The starting design was a 92-residue helical minibinder set against bacterial dihydrofolate reductase, with its first helix forming most of the interface.

Target sequence: MKQISMISAVAENGVIGANNDMPWSVSTDLKFFRKTTTGKPVIMGRRTFESICTTLGKPLPNRKNIVITRDPNYAYDGVEVVSSLGDALTLANDIAENDDVDEIMIVGGGQIYKEAMPKASTLYITRIHAQPDGDTKFPEIHEDEWELVERTPFDRGEKDSADSSLEIYRRRL

Starting binder: ERAFFRIFFLLTEFGEDLTFPIADITAAVEKGLKDYPDIRKDVLAKVKEIEKKGPADSIDLTTLVEIASKQDEAAAMKLADEIAKVVRAAAQ

Along helix 1, the binder's F5, F8 and F9 gathered around target L30, while F9, L10 and F14 lay against target L56. Binder E13 and E16 formed salt bridges with target R63 and R34, respectively. From helix 4, E66 paired with target K159, and from helix 5, R88 hydrogen-bonded to the backbone of target T55. All structures and outcomes here are computed predictions, plausible but untested by experiment.

Trial 1 made the change E66→Y, and the model suggested higher affinity than at the start. The salt bridge to target K159 disappeared, but the tyrosine stayed against that lysine, and binder T63 joined it. An aromatic ring can cover the hydrocarbon part of a lysine, which may have been worth more than the charge pair. Y66 was kept.

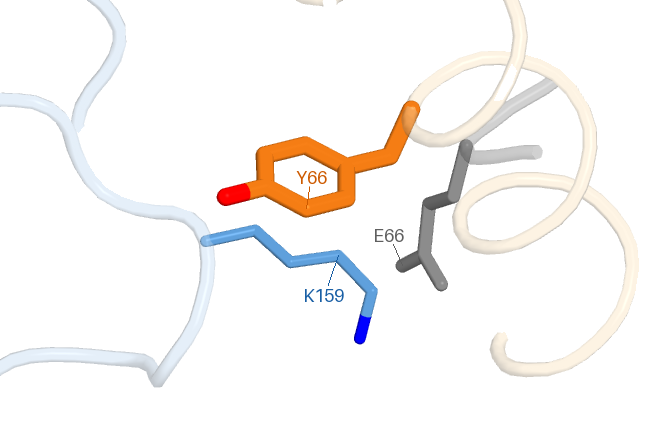
E66→Y beside target K159, with the old side chain in gray, the new one in orange and target residues in blue. The close-ups each come from a single predicted structure, whose polar contacts are dashed; a bond that most other predictions lack is treated as absent in the text.

Trial 2, F14→Y, brought no real departure from the running best in predicted affinity. Tyrosine kept the contacts with target L56, K58 and P61 and added a hydrogen bond to the backbone of target P59. That bond perhaps only repaid the cost of taking the hydroxyl out of water. F14 stayed.

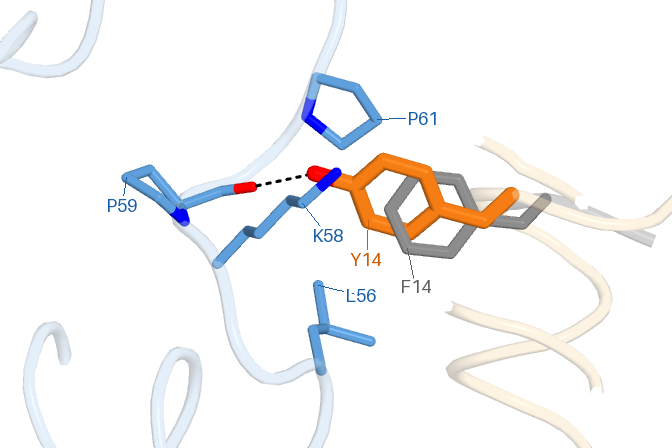
F14→Y with target L56, K58, P59 and P61.

With F9→E in trial 3, the binder was expected to bind far less strongly. F9 had occupied a hydrophobic patch made of target L30, I52, T55, L56 and L60, and the glutamate variant could not be placed reliably on the target. Burying a carboxylate among those side chains was probably too costly, and the change was dropped.

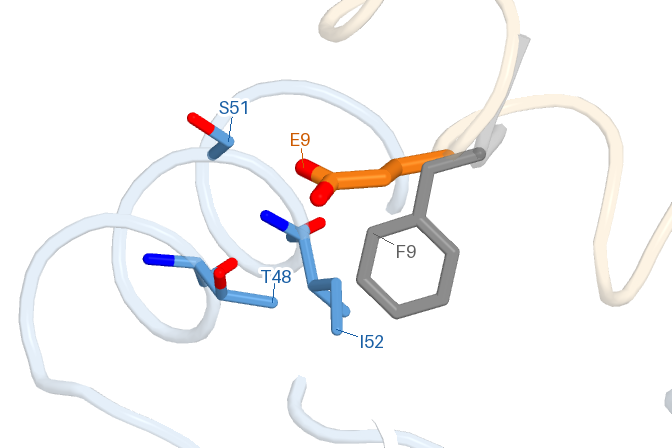
F9→E, with the old binder laid onto the new pose and target T48, S51 and I52 drawn.

For trial 4, the model indicated that F8→Q raised affinity. The phenylalanine had touched target S27 and L30, whereas glutamine retained only L30, and binder T12 stopped leaning on target R34. These losses do not explain the gain, though they suggest that the ring was dispensable. Q8 was carried forward.

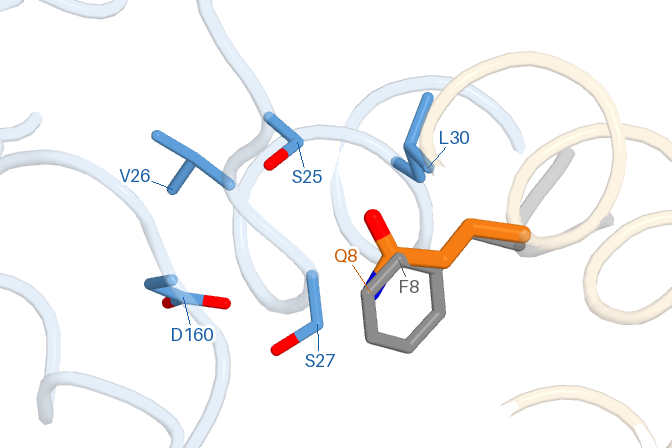
F8→Q with target S25, V26, S27, L30 and D160.

Trial 5, F14→L, was a predicted improvement over the running best. Leucine reached the same target residues, L56, K58 and P61, while contact with target T55 passed from binder R6 to L10. The smaller aliphatic side chain may have let helix 1 settle more comfortably. L14 was kept.

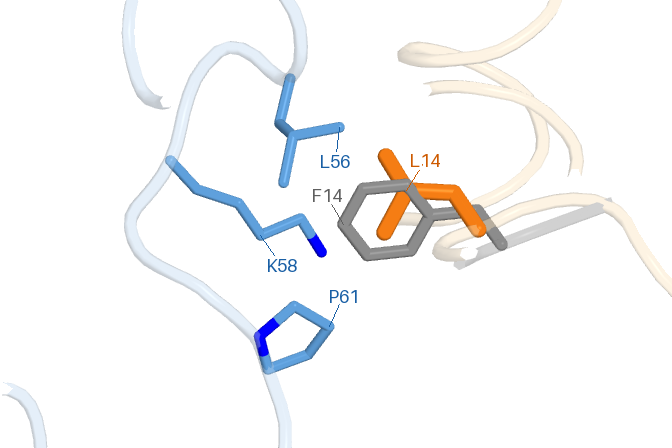
F14→L with target L56, K58 and P61.

Given L14→Y in trial 6, the binder was expected to hold the target less tightly. The hydrogen bond to the target's P59 backbone reappeared, and the contact with target T55 moved back from binder L10 to R6. This fitted the earlier trials, in which tyrosine only matched phenylalanine and leucine beat it, so shape seemed to matter more here than an extra hydrogen bond. L14 remained.

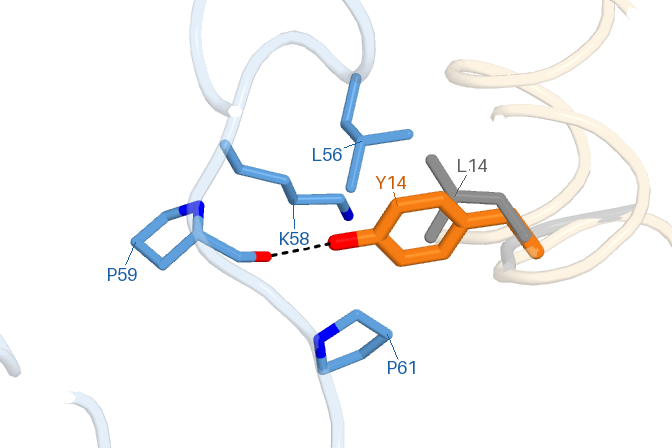
L14→Y with target L56, K58, P59 and P61.

In trial 7, the model suggested that E16→Q left affinity about where it was. This residue, in the loop after helix 1, gave up its salt bridge to target R34 but still rested against the arginine. The charge pair probably contributed little, as is common where water can compete. The change was not adopted.

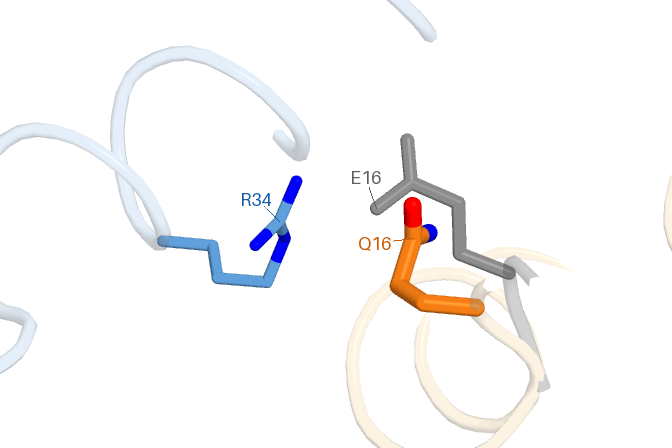
E16→Q beside target R34.

Trial 8, T12→D, came out roughly level with the running best in computed affinity. Aspartate preserved the contact with target L30 and the backbone hydrogen bond to target R34. It lost target K31 and gained a salt bridge to R34. As in the previous trial, pairing a charge with that arginine seemed to count for little, and T12 stayed.

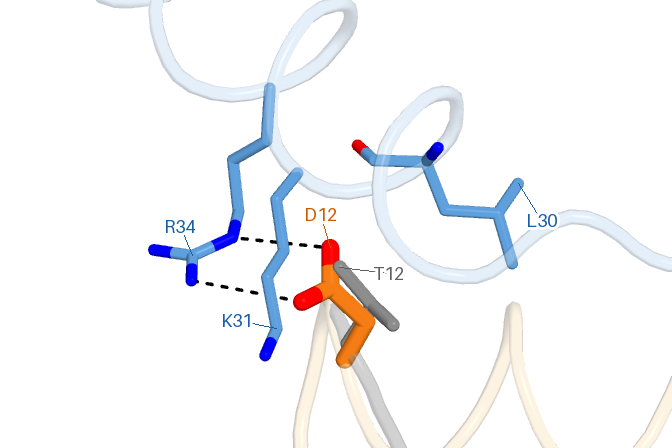
T12→D with target L30, K31 and R34.

With E13→W in trial 9, binding was predicted to be far weaker. Tryptophan spread over target F33, R34, L56, L60, P61 and R63, but the salt bridge to R63 was gone, and binder F9 lost touch with target I52 and L60. The broader footprint apparently could not compensate for removing the charge pair and disturbing F9. The change was discarded.

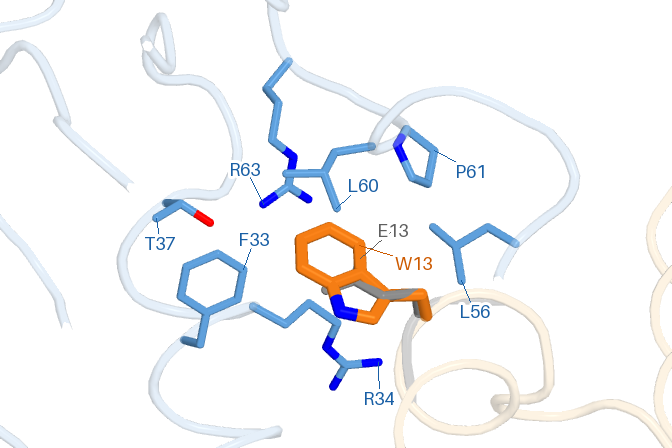
E13→W with target F33, R34, T37, L56, L60, P61 and R63.

Trial 10 combined R2→N with L14→W, and the model put affinity lower than before. Near the binder's N terminus, asparagine replaced a salt bridge to target D21 with a hydrogen bond to the backbone of target M22. Tryptophan kept target L56 and K58 but lost P61, and binder R88 came away from target L56. A penalty for bulk at position 14 would fit the earlier results, but neither change was tested alone. Neither was kept.

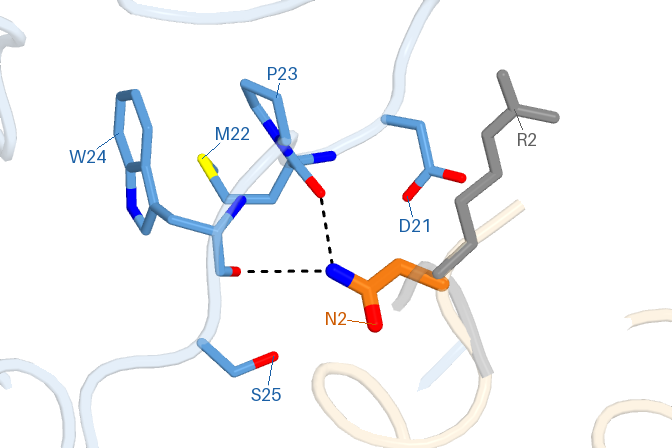
R2→N with target D21, M22, P23, W24 and S25.

Trial 11, F5→M with E13→Y, gave a steep predicted decline from the running best. Methionine sat by target D21 and S25, leaving the hydrophobic M22 and L30 that the phenylalanine had covered. Tyrosine at 13 behaved much like tryptophan, touching a wider surface without the salt bridge to target R63. Either change could have hurt, and both were dropped.

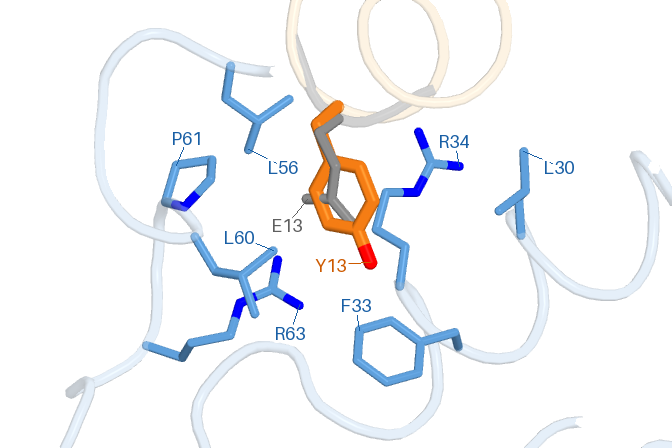
E13→Y with target L30, F33, R34, L56, L60, P61 and R63.

Carrying F9→I and E13→N in trial 12, the binder was expected to bind much more weakly. No dependable bound arrangement emerged, so there were no new contacts to interpret. Isoleucine may have been too short to fill the patch between target L30 and L60, and neutral asparagine could not form a salt bridge with target R63. Their effects could not be separated, and the running best stood.

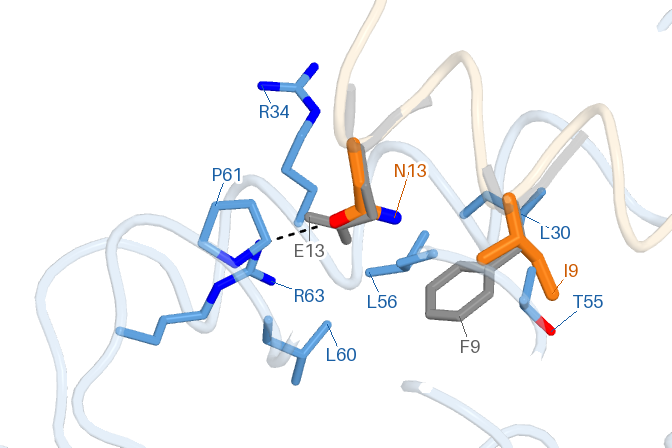
F9→I and E13→N with target L30, R34, T55, L56, L60, P61 and R63.

For trial 13, the model suggested that R88→T lowered affinity. Arginine had stretched from helix 5 to bond with the target's T55 backbone and lie along L56, which threonine only grazed. Binder L10 also lost target T55, binder L14 lost target L56, and binder R2 lost its salt bridge to target D21. The long side chain may therefore have steadied the interface beyond its own contacts. R88 was retained.

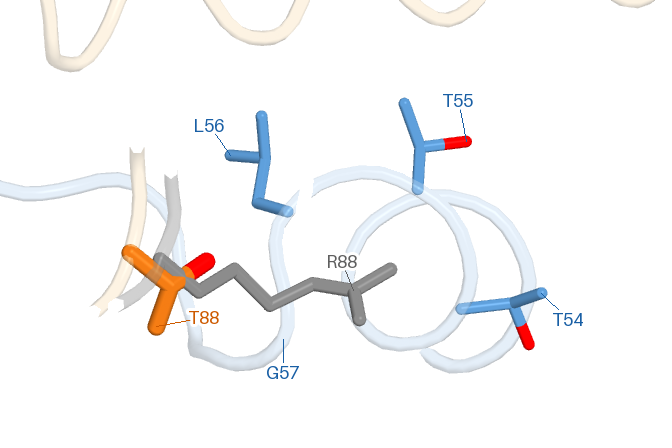
R88→T with target T54, T55, L56 and G57.

Trial 14, F4→M with I59→D, was a large predicted improvement over the running best. In helix 4, I59 had made no lasting contact with the target, whereas aspartate formed a salt bridge to K159. In helix 1, methionine stayed against that target lysine and made a backbone hydrogen bond to target S25. Binder F5, through a backbone bond, and Q8 also became hydrogen-bonded to S25, as did binder T63 to K159. This richer polar network plausibly explained the gain, though neither change could be credited alone. Both were kept.

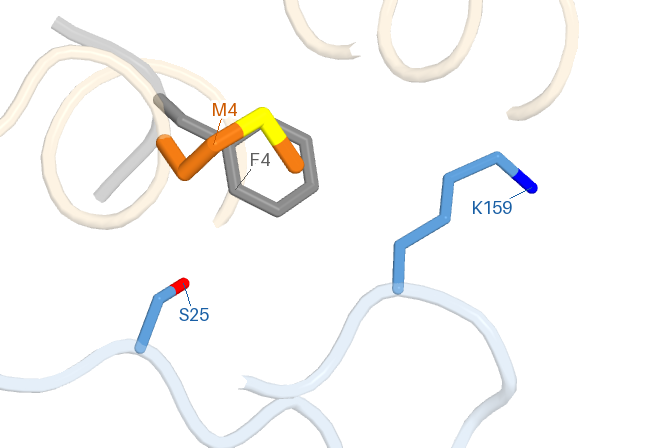
F4→M with target S25 and K159.

With T12→I and A91→V in trial 15, the binder was expected to bind about as strongly as before. Isoleucine kept target L30, K31 and R34, adding contact with S27 and a backbone hydrogen bond to R34. In helix 5, valine merely brushed target K58, as alanine had. The added contacts brought no evident benefit, and the pair was left out.

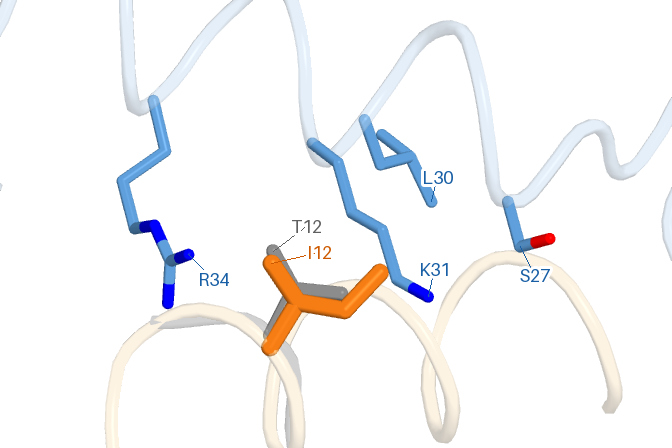
T12→I with target S27, L30, K31 and R34.

The best design overall came from trial 14 and carried F4→M, F8→Q, F14→L, I59→D and E66→Y. Its predicted binding was far better than that of the start, and its interface was modelled with confidence.

Final binder: ERAMFRIQFLLTELGEDLTFPIADITAAVEKGLKDYPDIRKDVLAKVKEIEKKGPADSDDLTTLVYIASKQDEAAAMKLADEIAKVVRAAAQ

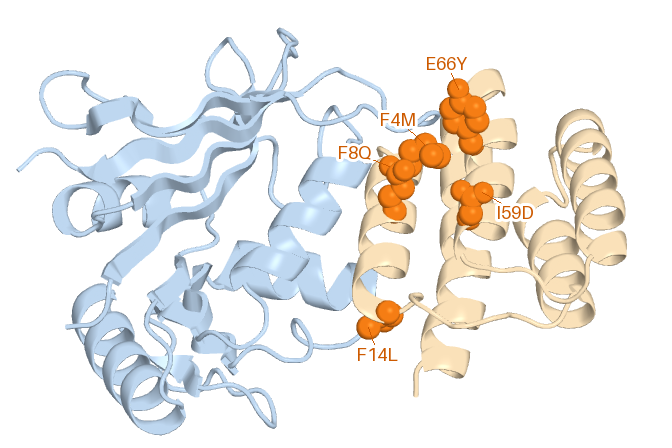
The whole final complex, with the target in pale blue, the binder in pale orange and the side chains that differ from the start as orange spheres.

Taken together, the predictions favored a hydrophobic face on helix 1, with phenylalanine at binder position 9 filling the patch of target L30, I52, T55, L56 and L60, flanked by binder F5 and L10. Beside it they favored glutamate at 13 for target R63, leucine over an aromatic ring at 14, and a long arginine at 88 to reach the target's T55 backbone. The best design also surrounded target K159 with M4, D59, T63 and Y66, and hydrogen-bonded to target S25 from the start of helix 1, where glutamine served better than phenylalanine at 8. Binder positions 12 and 16 tolerated the changes tried. The predictions argued against a negative charge at 9, a bulky aromatic at 13 and a short side chain at 88, and against assuming that an added contact means tighter binding.